The target was a DUF4258 domain-containing protein from Candidatus Woesebacteria: MERNYGGVIWTNHALERLNQRNITQRDAWATFQHPDQSRYAKTKGTWIFYKTYGNEKYEVVGKKNERGEWIIMTVWSRPVYGEERKAVVHVPFWLKILRKIFGVR

The starting binder was a nanobody, numbered sequentially along its chain: QVKLEESGGGLVQAGGSLRLSCAASGSILGIYDMGWFRQAPGKEREFVADINWDTGSTYYADSVKGRFTIYRDNYKNTVYLQMNSLKPEDTAVYYCNAFDVSDANQYWGQGTQVTVSS

A model of the two together, with the target as the first chain:
């Protein structure tokens, strides 16, 4: 029962995404609590918190309910090409996605 | 409410290809991601792939990486699953899924049968 973890509420969708991506709830919570950066998506009314772990960048989507409680709505991950990226400038985001699709991390 | 309608399933020989479609309609502005799950007889439903509705980021189950491609038409509310190099193990009912951040709900299509003969 991890719907209540780290003082915030987690949707079943968020928990499923953690499992599918092999992301620990602790690391997703740390992304929420101590992000490298964050932004507010005004159109959807959500906050998005980012944190890099190794070669993956985690994206945690949260929203406050009317009681002021945080709800973790969903989780995403993206590849990050650390030192390996020095030779590739302006790689389009969709090309990075295609590399991941074909098993290149 | 979001309504999802799958199409494109059918019977195909091993090594063949199919493209599944999932059309989203209704109140779609809150959709954050969409994806595909599948369920074979006697097995639990399993994740196949998903796509971030706004950014185009994708994620794949290991069992389908390199064979399946999920994508969205930029001008349609439709997500596709291109399935190549199909195997008998891919035989299942494929379900479209969407997550709406406005109500924190998942939405599911009715499923489309994919059968891969050896």
């Amino acid at each position: 029962m991890e719907r209540n973890y780290g003082g915030v509420i987690w949707t079943n969708h968020a928990l499923e995404r953690l499992n599918q991506r092999n992301i620990t709830q602790r690391d997703a919570w740390a992304t929420f609590q101590h992000p490298d950066q964050s932004r507010y998506a005004k159109t959807k009314g959500t906050w998005i918190f980012y944190k890099t772990y190794g070669n993956e960048k985690y994206e945690v989507v949260g929203k406050k309910n009317e009681r002021g409680e945080w709800i973790i709505m969903t989780v995403w991950s993206r590849p990050v090409y650390g030192e390996e990226r020095k030779a590739v400038v302006h790689v389009p985001f969709w090309l990075k996605i295609l590399r991941k699709i074909f098993g290149v991390r | 409410q979001v309504k999802l309608e799958e199409s494109g399933g059918g019977l195909v020989q091993a090594g063949g290809s199919l493209r599944l479609s999932c059309a989203a309609s209704g109140s779609i502005l809150g959709i954050y991601d969409m994806g595909w799950f599948r369920q074979a007889p006697g097995k639990e439903r399993e994740f196949v792939a998903d796509i971030n509705w706004d950014t185009g980021s994708t994620y794949y189950a290991d069992s389908v990486k390199g064979r399946f491609t999920i994508y969205r038409d930029n001008y349609k509310n439709t997500v596709y699953l291109q399935m190549n190099s199909l195997k008998p193990e891919d035989t299942a009912v494929y379900y479209c899924n969407a997550f709406d951040v406005s109500d924190a709900n998942q939405y599911w299509g009715q499923g489309t049968q994919v059968t891969v003969s050896s």

All structures and effects on binding were computed, and none was tested by experiment.

The first mutant had glycine in place of the binder's Thr55, a CDR2 residue with no lasting target contact. Predicted affinity rose, and the change was kept. Glycine made no stable contact either, but the target's Lys44 traded a salt bridge with binder Asp54 for packing against Trp53, and binder Asp33 settled against target Thr74. Added flexibility may have let the loop adjust.

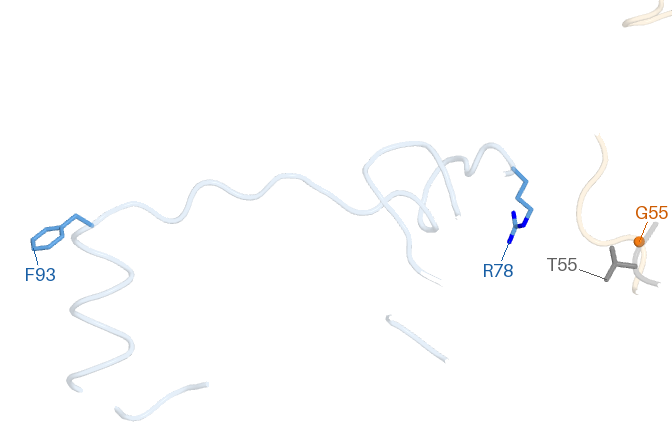
Glycine in place of Thr55, with the old side chain gray, the new residue orange and the target's Arg78 and Phe93 blue. The close-ups each come from a single predicted structure, whose polar contacts are dashed; a bond that most other predictions lack is treated as absent in the text.

Serine in place of the new Gly55, which had no hold on the target, came next. This mutant ranked better and became the best design so far. Serine formed no persistent contact, and binder Ser57 left target Trp76, so the contacts did not explain the gain.

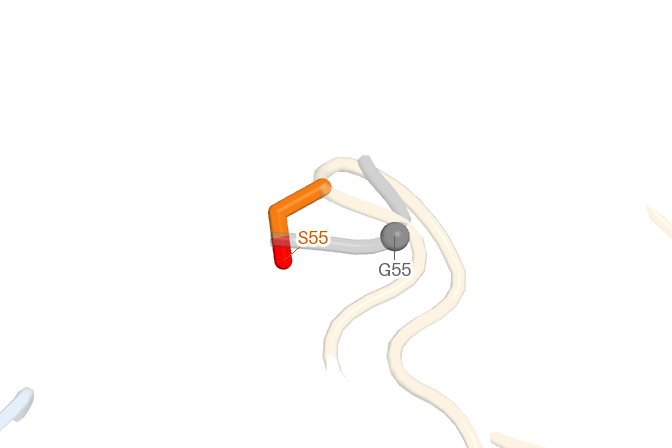
Serine in place of Gly55, with no target residue near enough to draw.

Four binder changes came together: valine in place of Asp33 (CDR1), proline in place of Trp53, and aspartate in place of both Ser55 and Gln106 (CDR3). Asp33 had rested on the target's Trp76 and Trp53 on its Lys44, while Gln106 had grazed its His13. Predicted affinity fell sharply. Val33 still met Trp76 and Asp55 paired with target Arg78, but Pro53 lost Lys44. Asp106 hydrogen-bonded to His13 but lay near target Glu16, making charge repulsion one possible cause.

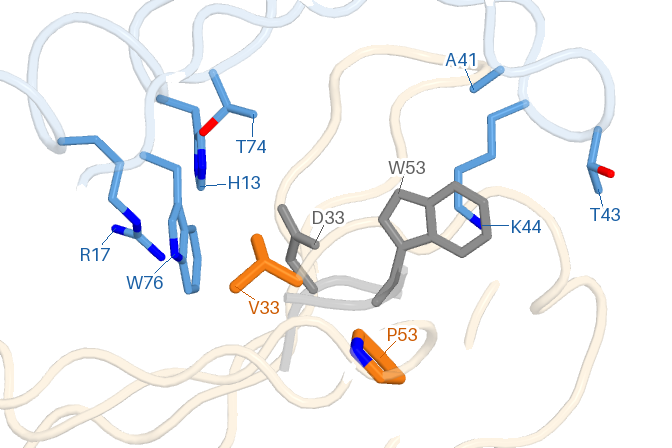
Valine in place of Asp33 and proline in place of Trp53, with target His13, Arg17, Lys44 and Trp76.

Valine was tried in place of Asp103, a CDR3 residue that brushed the target's Met73. The change was predicted to weaken binding. Valine found no steady partner, and the backbone hydrogen bond from binder Ile31 to target Lys44 disappeared, suggesting an indirect effect.

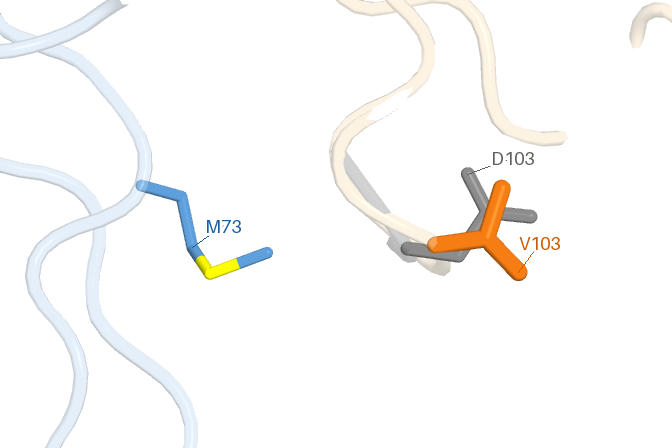
Valine in place of Asp103, with target Met73.

The next mutant combined glutamate in place of Asp33, leucine in place of Trp53, serine in place of Asp103 and arginine in place of Gln106. The first two old residues had leaned on the target's Trp76 and Lys44, and the others had skimmed its Met73 and His13. The set was predicted to strengthen binding, and all four changes were carried forward. Glu33 hydrogen-bonded to target His13, Thr74 and Trp76 and formed a salt bridge with Arg17, while binder Arg106 paired with target Glu16. Leu53 and Ser103 made little or no contact, so the polar interactions were the likelier source of the gain, although this mutant isolated no single change.

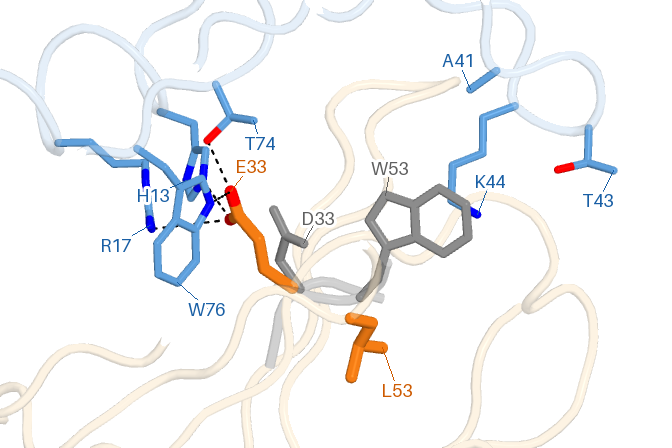
Glutamate in place of Asp33 and leucine in place of Trp53, with target His13, Arg17, Lys44, Thr74 and Trp76.

Aspartate then went back in place of Glu33, the binder's link to target His13, Arg17, Thr74 and Trp76. The mutant ranked far worse than the best design so far. Aspartate kept the salt bridge and the packing against Trp76 but lost all three hydrogen bonds. With the same charge and one methylene group fewer, it probably lacked the reach to serve all these partners reliably.

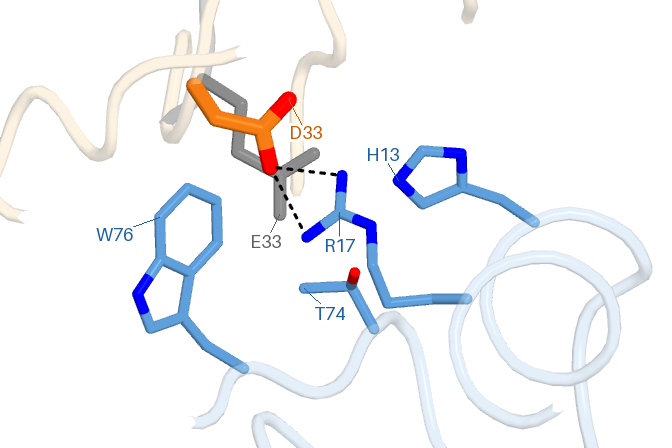
Aspartate in place of Glu33, with target His13, Arg17, Thr74 and Trp76.

Leucine in place of Val101 enlarged a CDR3 side chain nestled among the target's Lys44, Thr46, Val61 and Met73. Predicted affinity fell. Leucine touched the same residues, but the binder's neighboring Ser102 lost its hydrogen bonds to target Lys44 and Lys63. The extra bulk may have nudged the loop outward.

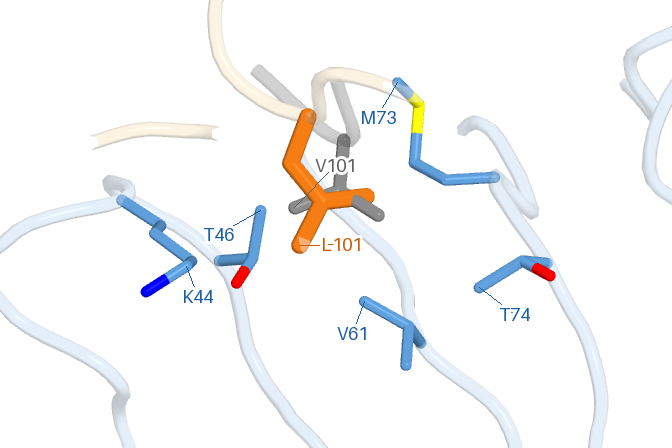
Leucine in place of Val101, with target Lys44, Thr46, Val61 and Met73.

In CDR1, isoleucine was put in place of Gly30, which lay at the edge of target Lys44. This was predicted to diminish binding. Isoleucine made only the same glancing contact, and binder Val101 slipped off target Thr46. A branched residue may have suited the loop's shape less well than glycine.

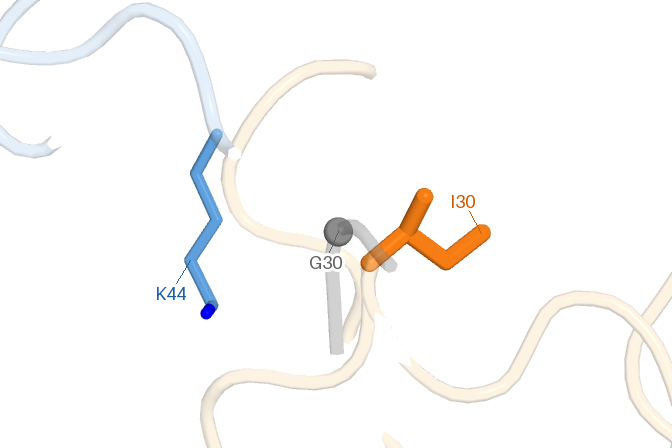
Isoleucine in place of Gly30, with target Lys44.

Another mutant carried arginine in place of Glu33, leucine in place of Asp50, glutamate in place of Asp54 and methionine in place of Phe99. The three old acids had together engaged the target's Arg17, Arg21 and Arg39, and Phe99 had covered its His13 and Met73. The mutant ranked far worse, and could not be placed reliably on the target. Removing two acids and bringing a positive charge toward Arg17 plausibly spoiled the charge match, though no change could be blamed alone.

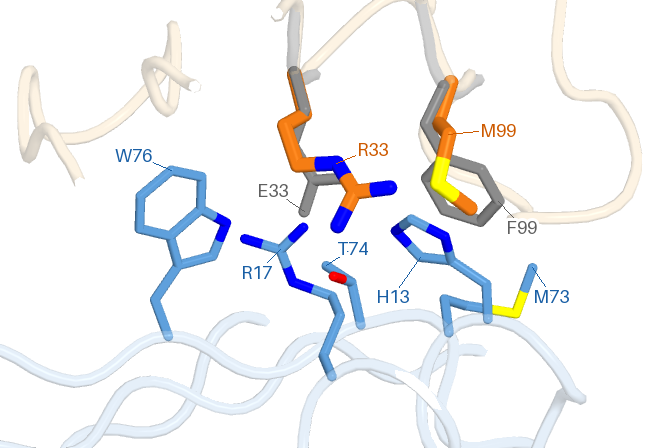
Arginine in place of Glu33 and methionine in place of Phe99, overlaid on the earlier pose with target His13, Arg17 and Met73.

Tryptophan in place of the binder's Ser103 altered a residue in only faint contact with target Met73. Predicted affinity stayed about level, and serine was retained. The large ring made equally little contact, while binder Phe99 lost its packing against Met73. This position seemed to offer no pocket to fill.

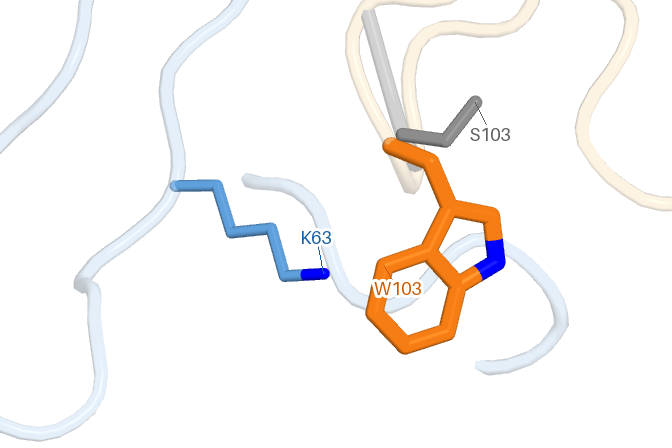
Tryptophan in place of Ser103, with target Lys63.

Tyrosine was introduced in place of Phe99, the CDR3 ring lying against target His13 and Met73. The mutant ranked about the same and was not adopted. Tyrosine preserved both contacts and added a hydrogen bond to the Met73 backbone, which perhaps only repaid the cost of stripping water from the hydroxyl.

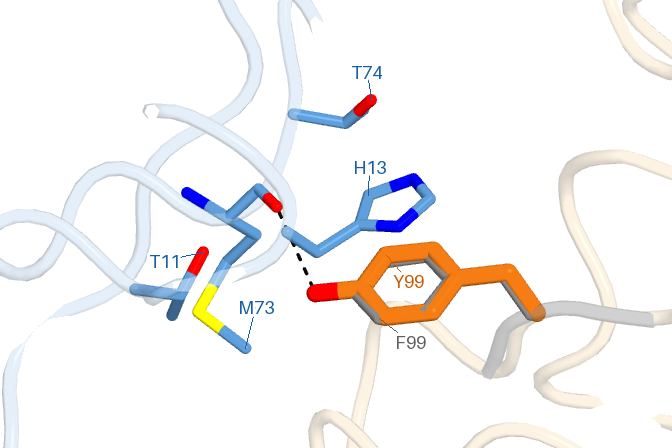
Tyrosine in place of Phe99, with target Thr11, His13, Met73 and Thr74.

Leucine in place of Ile31 was combined with alanine in place of Tyr32, proline in place of Asp50 and arginine in place of Ser57. Binder Tyr32 had packed against the target's Lys44, Ile48, Val61 and Thr74 and hydrogen-bonded to its Glu59. Asp50 had bridged target Arg17 and Arg21 and, like Ser57, touched Trp76, while Ile31 had grazed Lys44. Predicted affinity fell steeply, and no dependable bound arrangement emerged. Loss of the aromatic ring or the salt bridges could have been responsible, but the effects could not be separated.

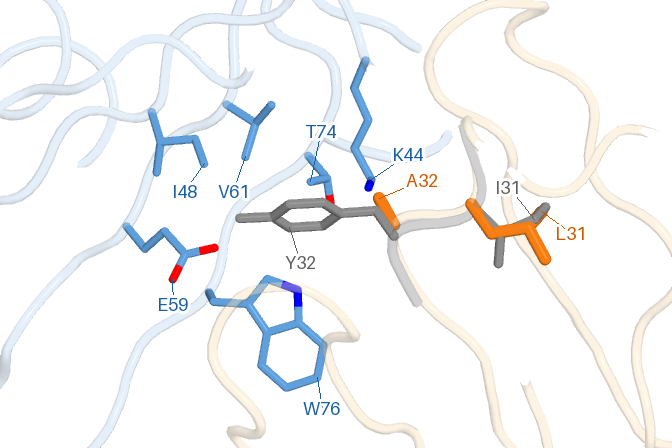
Alanine in place of Tyr32 and leucine in place of Ile31, overlaid on the earlier pose with target Lys44, Ile48, Glu59 and Val61.

Threonine in place of Ile28 changed a CDR1 residue with no regular partner on the target. Predicted binding was essentially unaltered, and isoleucine stayed. Threonine also remained clear of the target, which probably explained the tolerance.

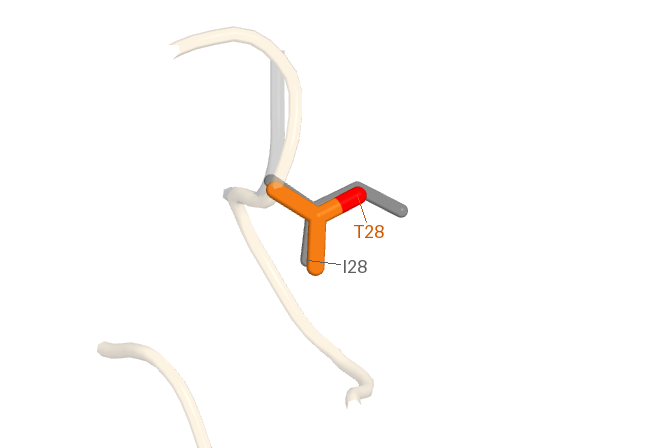
Threonine in place of Ile28, with no target residue near enough to draw.

Leucine in place of Phe99 revisited the binder's contact with target His13 and Met73. This mutant ranked worse. Leucine held His13 but exchanged Met73 for Thr74, and binder Ser102 lost its hydrogen bond to the target's Lys44 backbone. Although binder Ala104 picked up Met73, an aliphatic side chain apparently fitted less well than a flat ring.

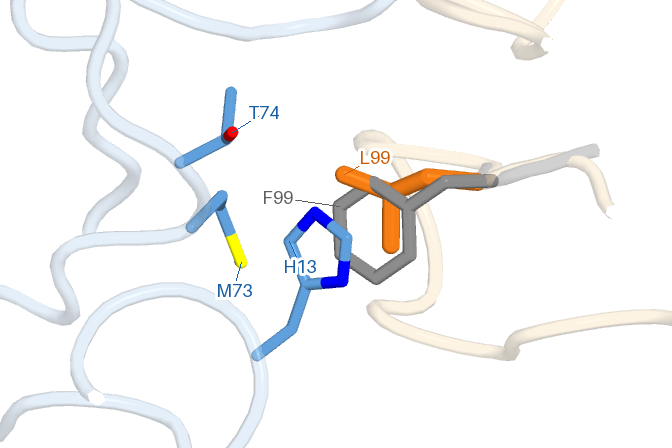
Leucine in place of Phe99, with target His13, Met73 and Thr74.

A further mutant had aspartate in place of both Glu33 and Arg106, leucine in place of Asn52 and glycine in place of Ser55. Glu33 had held its polar network and Arg106 the target's Glu16. Asn52 had touched target Trp76 and hydrogen-bonded to Glu59, which binder Ser55 only brushed. The combination was predicted to weaken binding greatly. The binder shifted, Asp33 paired with target Arg17 and Arg21 without the former hydrogen bonds, and the Glu16 salt bridge vanished. Glu59 lost its bonds to binder positions 32 and 52. Shortening Glu33, already costly alone, probably contributed.

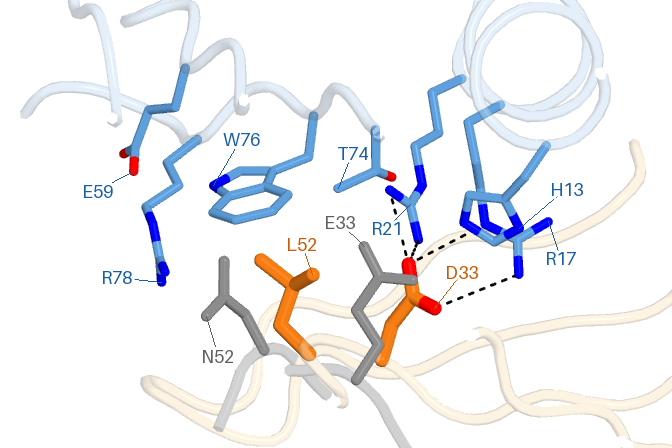
Aspartate in place of Glu33 and leucine in place of Asn52, with target His13, Arg17, Arg21, Glu59 and Trp76.

Valine was then put in place of the binder's Phe99, the partner of target His13 and Met73. A large fall in predicted affinity followed. Valine reached only His13, and binder Ser102 again lost its bond to target Lys44. Together with tyrosine and leucine, this suggested that the site needed the span of an aromatic ring.

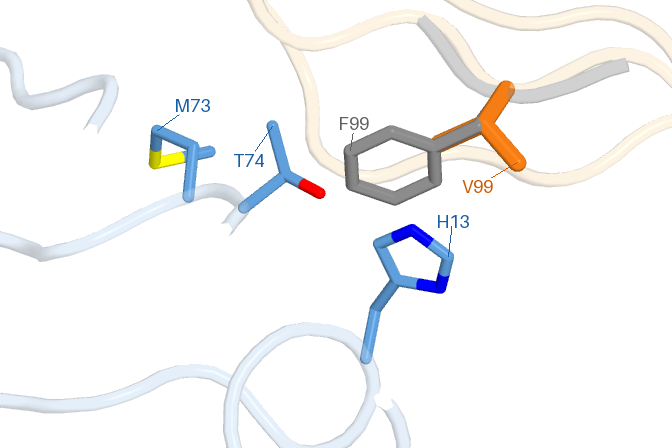
Valine in place of Phe99, with target His13, Met73 and Thr74.

Tyrosine in place of Glu33 put a ring where the binder's carboxylate had engaged target His13, Arg17, Thr74 and Trp76. The change was predicted to diminish binding severely. Tyrosine hydrogen-bonded to His13 and lay against Arg17 and Trp76, but the salt bridge and the other two bonds were gone, and binder Phe47 and Tyr59 left target Gln20. Packing apparently could not replace a well-placed charge.

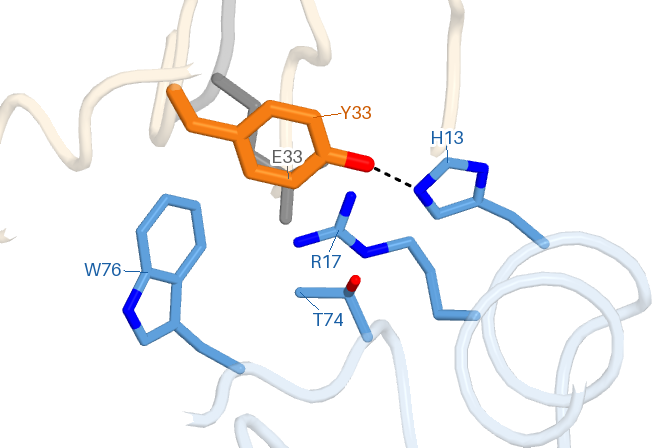
Tyrosine in place of Glu33, with target His13, Arg17, Thr74 and Trp76.

The best design overall was the fifth mutant, carrying Glu33, Leu53, Ser55, Ser103 and Arg106. It ranked far better than the start, with a confidently predicted interface.

Its sequence was: QVKLEESGGGLVQAGGSLRLSCAASGSILGIYEMGWFRQAPGKEREFVADINLDSGSTYYADSVKGRFTIYRDNYKNTVYLQMNSLKPEDTAVYYCNAFDVSSANRYWGQGTQVTVSS

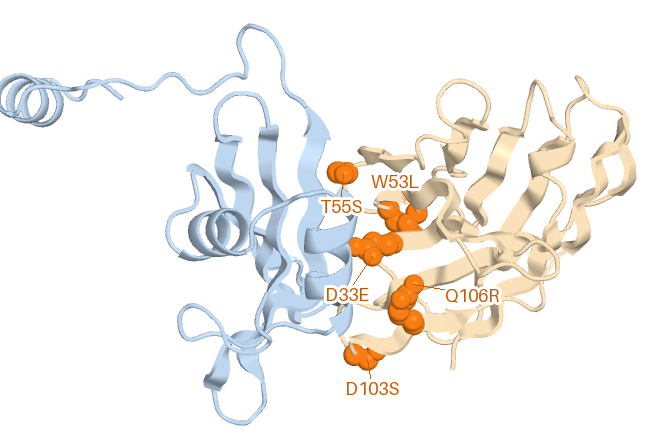
The final complex, with the target pale blue, the binder pale orange and side chains that differ from the start as orange spheres.

The predictions favored a binder that met the target's arginines with acids. The clearest preference was for glutamate at position 33, long enough to join target Arg17, His13, Thr74 and Trp76. Binder Asp50 paired with target Arg17 and Arg21, Asp54 with Arg39, and Arg106 with Glu16, while Tyr32 lay across the target's strands and, with Asn52, bonded to its Glu59. These five binder positions were changed only in groups, so their individual worth remained uncertain.

In CDR3, the predictions favored an aromatic ring at position 99 against target His13 and Met73, and compact valine at 101, with Ser102 bonding to target Lys44 and Lys63. Serine did best at binder position 55, for no evident reason. The changes to avoid were a shorter acid or tyrosine at 33, smaller aliphatic residues at 99, added bulk at 30 or 101, valine at 103 and, more tentatively, an acid at 106.